The target, a bacterial HicB-like antitoxin or a domain of one: MPKSPTGFSLAIEYFREEDGRWLADIAALPGVTAYGRTRKQATAAVQALALRLIADRLEHGETVPGPMNVSFIAA

The starting binder, an antibody Fv with a heavy-chain and a light-chain variable domain: VH: QVQLQESGAELVRPGASVKLSCKASGYTFTIYTMNWVKQRPGQGLEWIGNILTYRGIINYNQKFKDKATLTVDKSSNTAYIQLSSPTSEDSAVYYCTRPGAEPEYWGQGTTLTVSA VL: DIQLTQSPALMSASPGEKVTMTCSASSSVYYIYWYQQKPRSSPKPWIYLTSNLESGVPARFSGSGSGTSYSLTISSMEAEDAATYYCQQYQGRRLTFGGGTKLELK

The two are predicted to dock like this:
Amino acid sequence: MPKSPTGFSLAIEYFREEDGRWLADIAALPGVTAYGRTRKQATAAVQALALRLIADRLEHGETVPGPMNVSFIAA
Amino acid sequence: QVQLQESGAELVRPGASVKLSCKASGYTFTIYTMNWVKQRPGQGLEWIGNILTYRGIINYNQKFKDKATLTVDKSSNTAYIQLSSPTSEDSAVYYCTRPGAEPEYWGQGTTLTVSA
Amino acid sequence: DIQLTQSPALMSASPGEKVTMTCSASSSVYYIYWYQQKPRSSPKPWIYLTSNLESGVPARFSGSGSGTSYSLTISSMEAEDAATYYCQQYQGRRLTFGGGTKLELK
């Protein structure tokens, strides 16, 4: 994972299965893999899984990718 | 604290189906994949397959797709591997593993012996 | 599937020697993981994401590489480093292991 004082990014790799499903995988987070009928659905699924995994690691004191910055902006 | 507790050693006769278990604790079971790895005595590590516990999607190493069946029980946070028609070639230590960067977790291994 | 070929299969080193072993992939991968295994023990995660040491791994260990060519290096051999080392990759939904390099104390 790249070292960053302000954030990190995670690359998504895509594969097409023989049955027509899309697989999206994040190599930097081993085992974070998701399927969708479309590439867009696979992307959303793997992003959601990555966020849940990172949250779970934070809650249980496990290693996470580098520092995160979150801003909330009033509408 | 993450733990993967595997079932105890098994001694079976050829052809008698066997089911090994891996009980997970200390993390949210349905977020992570569970992998199974085989190691014969004095041999290297072989990946059998994994199960994406979130949706129950299974990926097999082609070598094992007719030998192994991977399942999970979400209510007990337990992963299973069932071996059909065991032969002496199936005598090995079977590990379950949960992915992670630091740390990655491995069960203690289950020794399966298939008597001649 | 991506095949990982480890070389050499067997090697020995005297205390203080530099040790280098290799892991070659049949096609490009993003990351390689290394495991140390001693007799009658489960494999221990050793190096993750190619170059990061797992907690408790001595600083004399390092990992490097990219694409299809990766290596594990011990800057100065210690007796406790005698073990079998496996490389692994997680690309896609499938894992593969190298065949292992057995490192013996000379």

The site spans a helical stretch of the target around L49 to H60, the loop after it bearing E62 and T63, a loop from A27 to G31, and strands carrying E13, D25, T33 and Y35. The heavy chain meets the helix and the light chain meets the E13 and D25 side, while both reach the P30 loop. Residues are numbered sequentially along each chain, not by an antibody scheme.

All structures and outcomes here are computed predictions, plausible but untested by experiment. Each mutant is compared with the parent sequence, meaning the best design up to that point.

With heavy-chain T28→Y and Y54→M, the binder is predicted to end up binding worse. In the parent, T28 hydrogen-bonds to target D56, while Y54 has no consistent partner. The mutant cannot be placed reliably on the target. Loss of the short threonine's bond is a possible cause, but the two swaps cannot be separated.

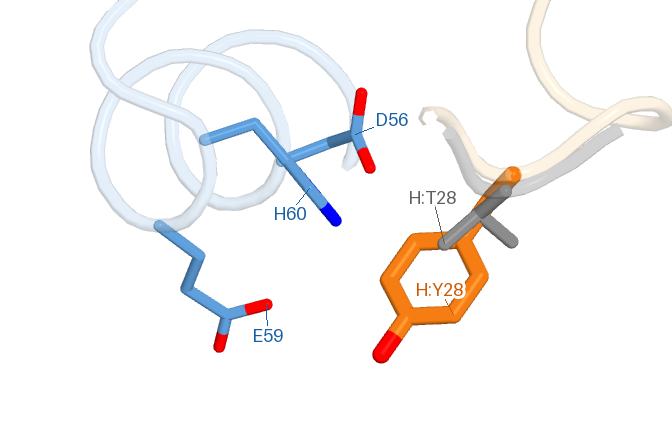
Heavy-chain T28→Y near target D56, E59 and H60, with the old side chain gray, the new one orange and target residues blue. Each close-up shows one of several predicted models, with close polar atoms joined by dashes; the text follows the consensus of the predictions, so the two can differ.

In the presence of light-chain Y90→E, predicted binding is greatly diminished. The tyrosine lies against target P30, and with glutamate there no dependable complex emerges. Aromatic rings stack well on proline, whereas a carboxylate probably covers it poorly and is costly to bury.

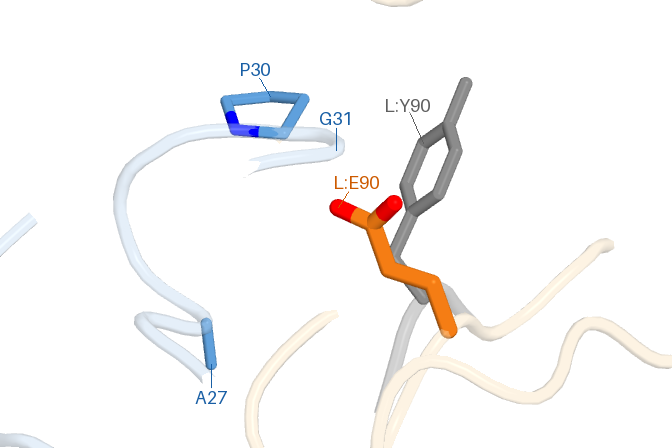
Light-chain Y90→E beside target A27, P30 and G31.

Light-chain R93→G tightens the modelled grip. The arginine forms a salt bridge with target E17 and rests on L23; glycine only grazes D25 and T33, and light-chain Q91 loses its hold on target E13. In exchange, heavy-chain T33 gains a hydrogen bond to the backbone of target G31, and light-chain Y90 also settles against G31. Removing the long side chain may let the binder seat better on this loop. The swap joins the parent sequence.

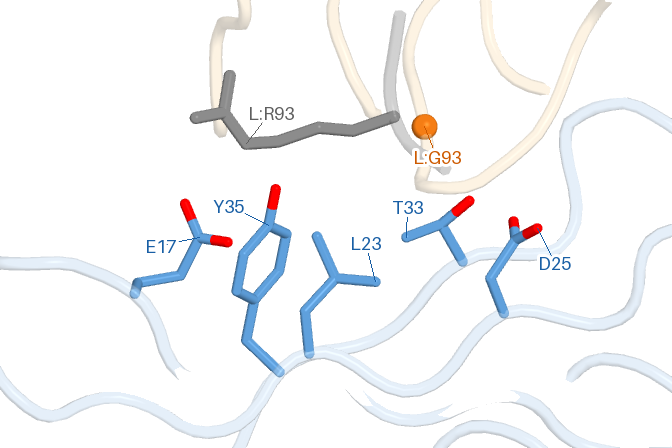
Light-chain R93→G with target E17, L23, D25, T33 and Y35.

For light-chain Q91→L, predicted binding deteriorates relative to the parent sequence. The glutamine only brushes target E13 and D25, whereas leucine reaches F15, and light-chain Y30 gains a hydrogen bond to E13. However, the bond from heavy-chain T33 to target G31 disappears. A purely nonpolar group may be a poor neighbor for the two acids.

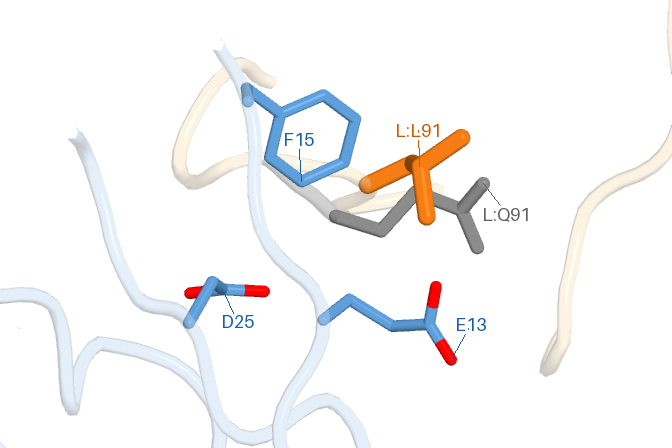
Light-chain Q91→L among target E13, F15 and D25.

As for light-chain Y31→W together with G93→H, the binder is expected to bind far worse. Y31 covers target A27 and A28 in the parent, and G93 makes little contact. The mutant has no trustworthy docked arrangement. Both swaps add bulk, so crowding at either position could be responsible.

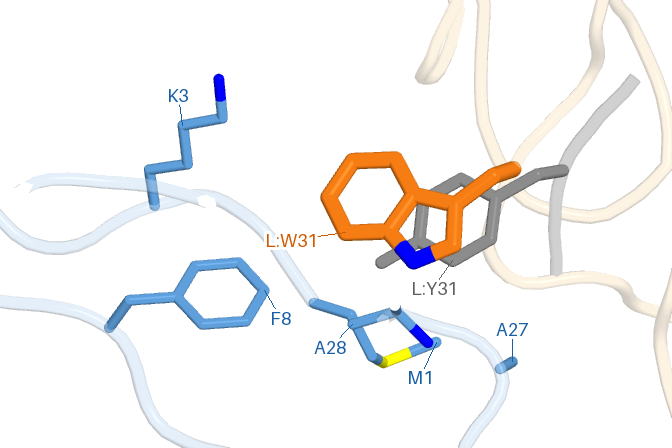
Light-chain Y31→W with target M1, K3, F8, A27 and A28.

With heavy-chain Y27→L and light-chain Y31→E present, binding appears sharply diminished in the model, and the binder's position becomes uncertain. Y27 only skims target D56, H60 and E62, though it may support its own loop. Y31 gives the target's two alanines a nonpolar cover that glutamate would hardly supply. Either loss could matter.

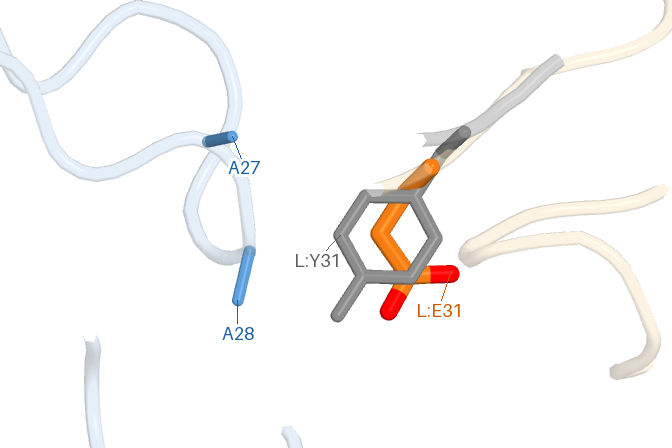
Light-chain Y31→E beside target A27 and A28.

The binder is altered by heavy-chain R98→Q and G100→L, and its predicted grip is greatly loosened. R98 makes a salt bridge with target E62, despite lying near the like-charged R57, and G100 sits at the edge of contact with P30 and R57. No reliable complex is obtained. The lost charge pair and the added bulk in the loop are both candidate causes.

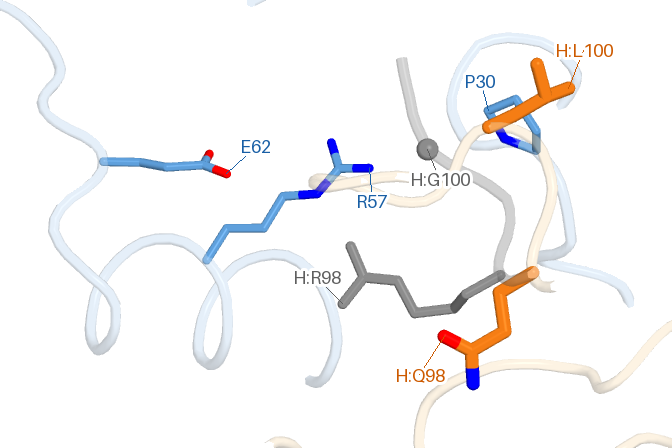
Heavy-chain G100→L and R98→Q near target P30, R57 and E62.

For heavy-chain I31→E with I57→F, computed binding deteriorates severely. In the parent, I31 nestles against target R52, L53 and D56, and I57 leans on Y35. The mutant finds no convincing placement. Glutamate would put a charge beside a leucine and an aspartate, but the larger ring at position 57 may also fit badly.

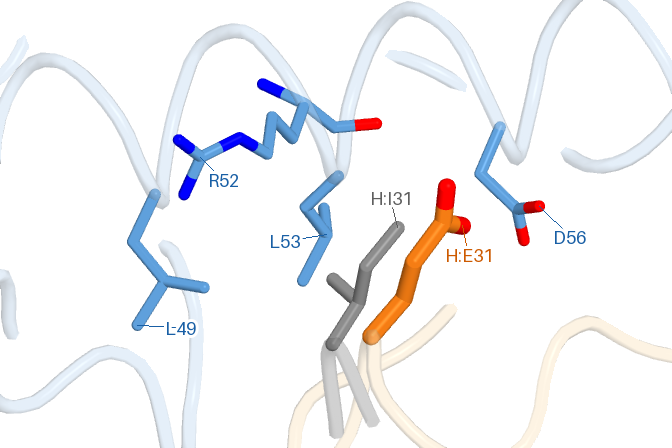
Heavy-chain I31→E, overlaid on the parent's pose, with target L49, R52, L53 and D56.

As for light-chain Y90→L, the binder ends up with far weaker predicted binding. The tyrosine now covers both target P30 and G31, and leucine leaves the docking unresolved. Taken with the glutamate result, this suggests that hydrophobicity alone is insufficient and that the flat ring, its hydroxyl, or both are needed.

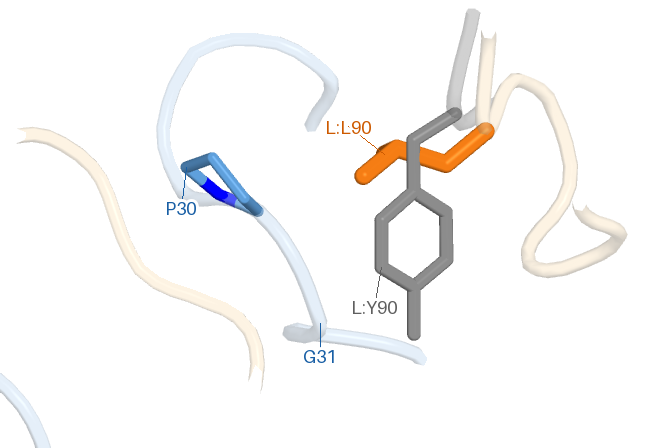
Light-chain Y90→L beside target P30 and G31.

In the presence of heavy-chain G100→V and light-chain Y90→S, modelled binding is diminished. Valine reaches target L53 and R57, and the backbones of heavy-chain A101 and E102 gain hydrogen bonds to R57. Serine, however, scarcely meets P30 and no longer covers G31. Heavy-chain P99 also leaves G31, and T28 loses its backbone bond to target D56. The gains along the helix apparently fail to repay these losses.

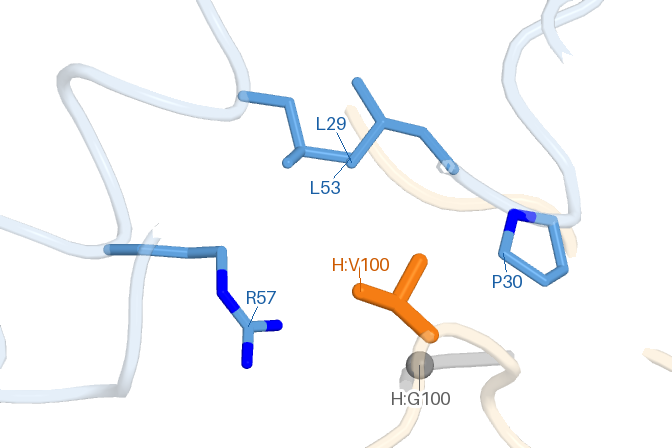
Heavy-chain G100→V with target L29, P30, L53 and R57.

Heavy-chain T28→K and T33→Y loosen the predicted grip. Lysine gives up the threonine's hydrogen bonds to target D56 and brings a positive charge near R52. The new tyrosine lies on target G31 and T33, bonding to the backbone of the latter instead of the former, while heavy-chain P99 loses contact with target P30 and G31. Repulsion, displacement from the loop, or both may outweigh the new contacts.

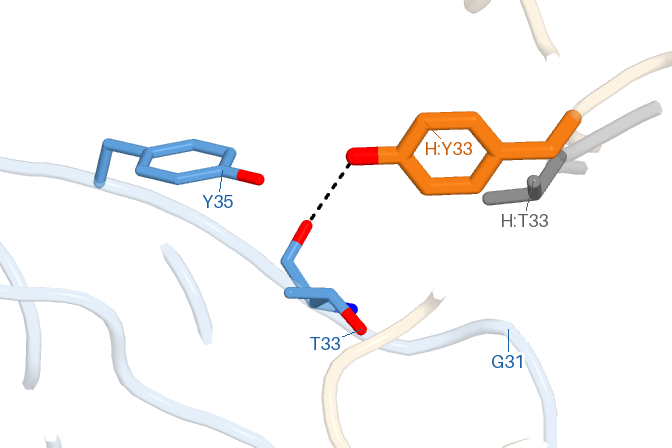
Heavy-chain T33→Y with target G31, T33 and Y35.

For heavy-chain R55→Y with P103→N, predicted binding improves on the parent sequence. R55 has no regular partner, whereas tyrosine rests against target A34. Proline hardly reaches target E62, but asparagine fits against R57, E62 and T63 and hydrogen-bonds to the T63 backbone, which a proline side chain cannot do. Heavy-chain Y54 also gains target L49, although I31 slips off L53. Both swaps turn idle positions into contacts, so either may contribute, and both are carried forward.

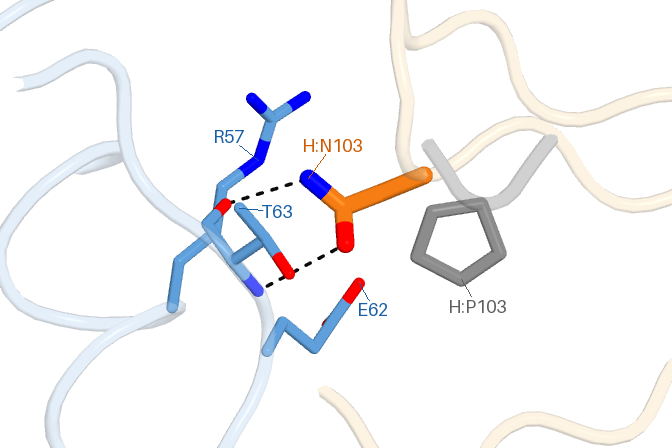
Heavy-chain P103→N with target R57, E62 and T63.

As for light-chain Q91→K, the binder is predicted to bind about as well as before. Lysine replaces the glutamine's glancing contacts with a salt bridge to target E13 and lays its chain along E13 and F15. It suits the acidic surroundings better than leucine seems to, but the cost of shedding water may cancel the gain. The parent sequence is unchanged.

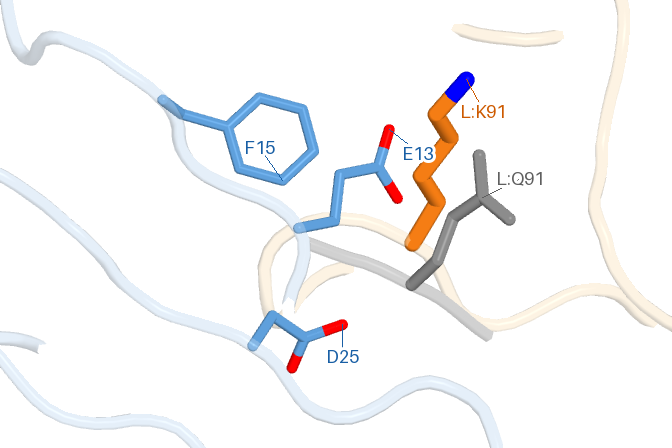
Light-chain Q91→K among target E13, F15 and D25.

When heavy-chain P99→D accompanies light-chain Q91→K, binding appears enhanced in the model. The lysine again pairs with target E13. Aspartate touches both target P30 and G31, where proline by now touches only P30. Heavy-chain I31 gains target L49 and L53, and heavy-chain L52 moves from target T33 and Y35 to L49. Since the lysine alone is neutral, the gain probably depends on the aspartate, alone or in partnership, perhaps because removing proline lets the loop adjust. Both swaps enter the parent sequence.

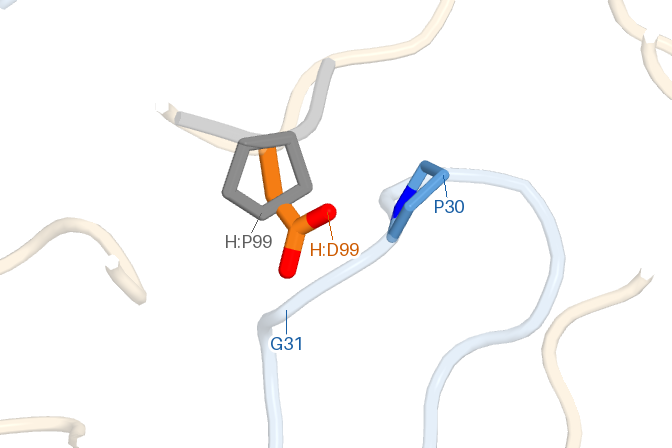
Heavy-chain P99→D beside target P30 and G31.

The binder is altered by heavy-chain E104→N, and its computed grip stays about as it was. Neither side chain makes lasting contact with the target, so the charge here seems to matter little. The swap is not retained.

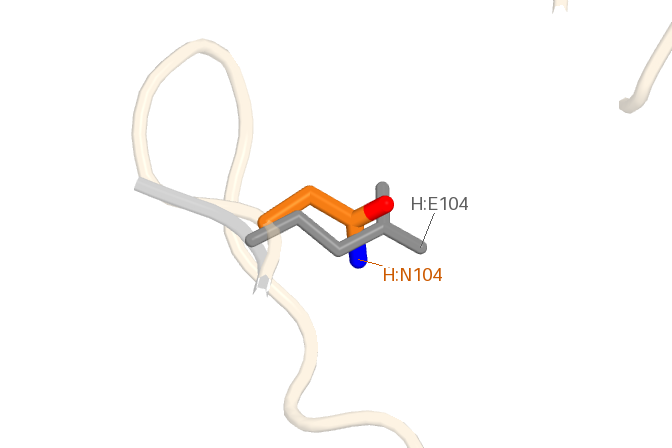
Heavy-chain E104→N, with no target residue close enough to be drawn.

For heavy-chain D99→W with light-chain Y90→N, predicted binding deteriorates. Tryptophan keeps the aspartate's contacts with target P30 and G31. Asparagine only grazes D25, A27 and P30, forfeiting the tyrosine's cover of the loop and the hydrogen bond it now makes to the G31 backbone. This fits the other swaps at position 90, though the bulky tryptophan may share responsibility.

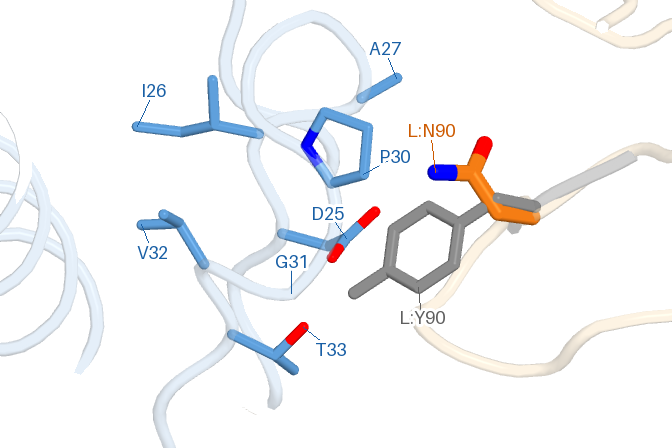
Light-chain Y90→N with the target segment D25 to T33, including P30 and G31.

As for heavy-chain Y55→W, the binder is expected to end up binding worse. In the current parent, the tyrosine lies against target A34, A45 and L49 and hydrogen-bonds to the A45 backbone. Tryptophan touches the same residues but bonds to the backbone of target T33 instead. Heavy-chain I31 loses target L49 and L53, and L52 loses L49, suggesting that the larger ring nudges the binder off the helix. The tyrosine stays.

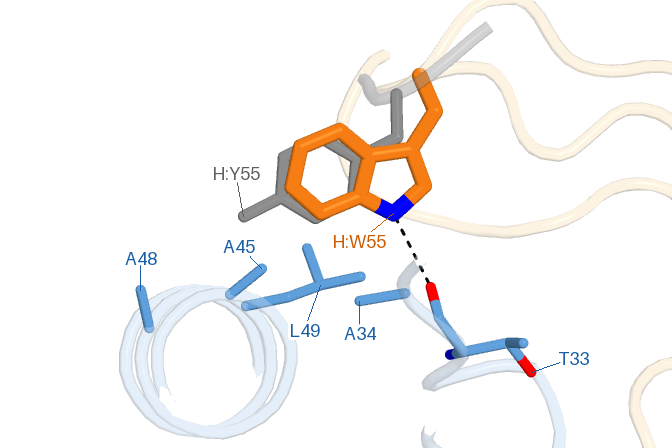
Heavy-chain Y55→W with target T33, A34, A45, A48 and L49.

The best design overall carries heavy-chain R55→Y, P99→D and P103→N, with light-chain Q91→K and R93→G. It is predicted to bind far better than the starting binder, and its interface is modelled with confidence.

Its sequence: VH: QVQLQESGAELVRPGASVKLSCKASGYTFTIYTMNWVKQRPGQGLEWIGNILTYYGIINYNQKFKDKATLTVDKSSNTAYIQLSSPTSEDSAVYYCTRDGAENEYWGQGTTLTVSA VL: DIQLTQSPALMSASPGEKVTMTCSASSSVYYIYWYQQKPRSSPKPWIYLTSNLESGVPARFSGSGSGTSYSLTISSMEAEDAATYYCQQYKGGRLTFGGGTKLELK

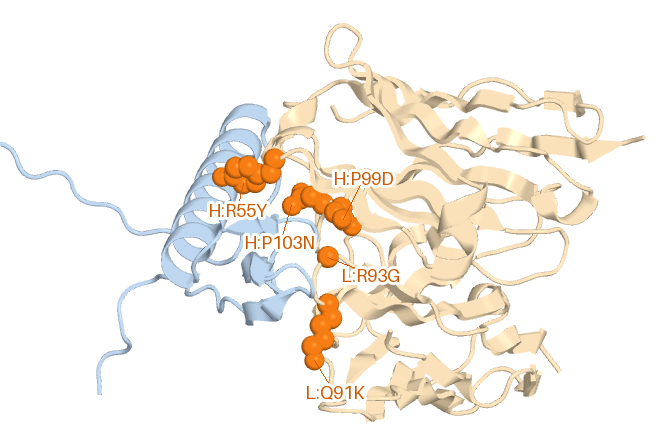
The whole final complex, with the target pale blue, the binder pale orange and the side chains that differ from the start as orange spheres.

The predictions favor, above all, a binder that closes around the target's P30–G31 loop. Light-chain position 90 wants tyrosine, with a ring for the proline and a hydrogen bond to the glycine backbone; every mutant that replaces it fares worse. Heavy-chain T33 and D99 and light-chain Y33 complete this contact, and light-chain Y31 covers the neighboring alanines.

Along the target helix, the favored arrangement has nonpolar heavy-chain I31 and L52 against L49, a tyrosine at heavy-chain 55 reaching A45, and hydroxyl groups from heavy-chain T28 and Y32 bonding to D56. Beyond the helix, heavy-chain R98 pairs with target E62, and asparagine at heavy-chain 103 bonds to the T63 backbone. Several of these preferences rest only on contacts or on paired swaps and are less certain. On the strand side, glycine is favored over arginine at light-chain 93, and lysine is acceptable at 91, facing target E13.

The predictions argue against leucine at light-chain 91, tryptophan at heavy-chain 55, and probably any added contact that weakens the hold on the P30 loop or the helix. A salt bridge alone is no guarantee: against this target, one can be lost with a predicted gain and another added with no evident benefit.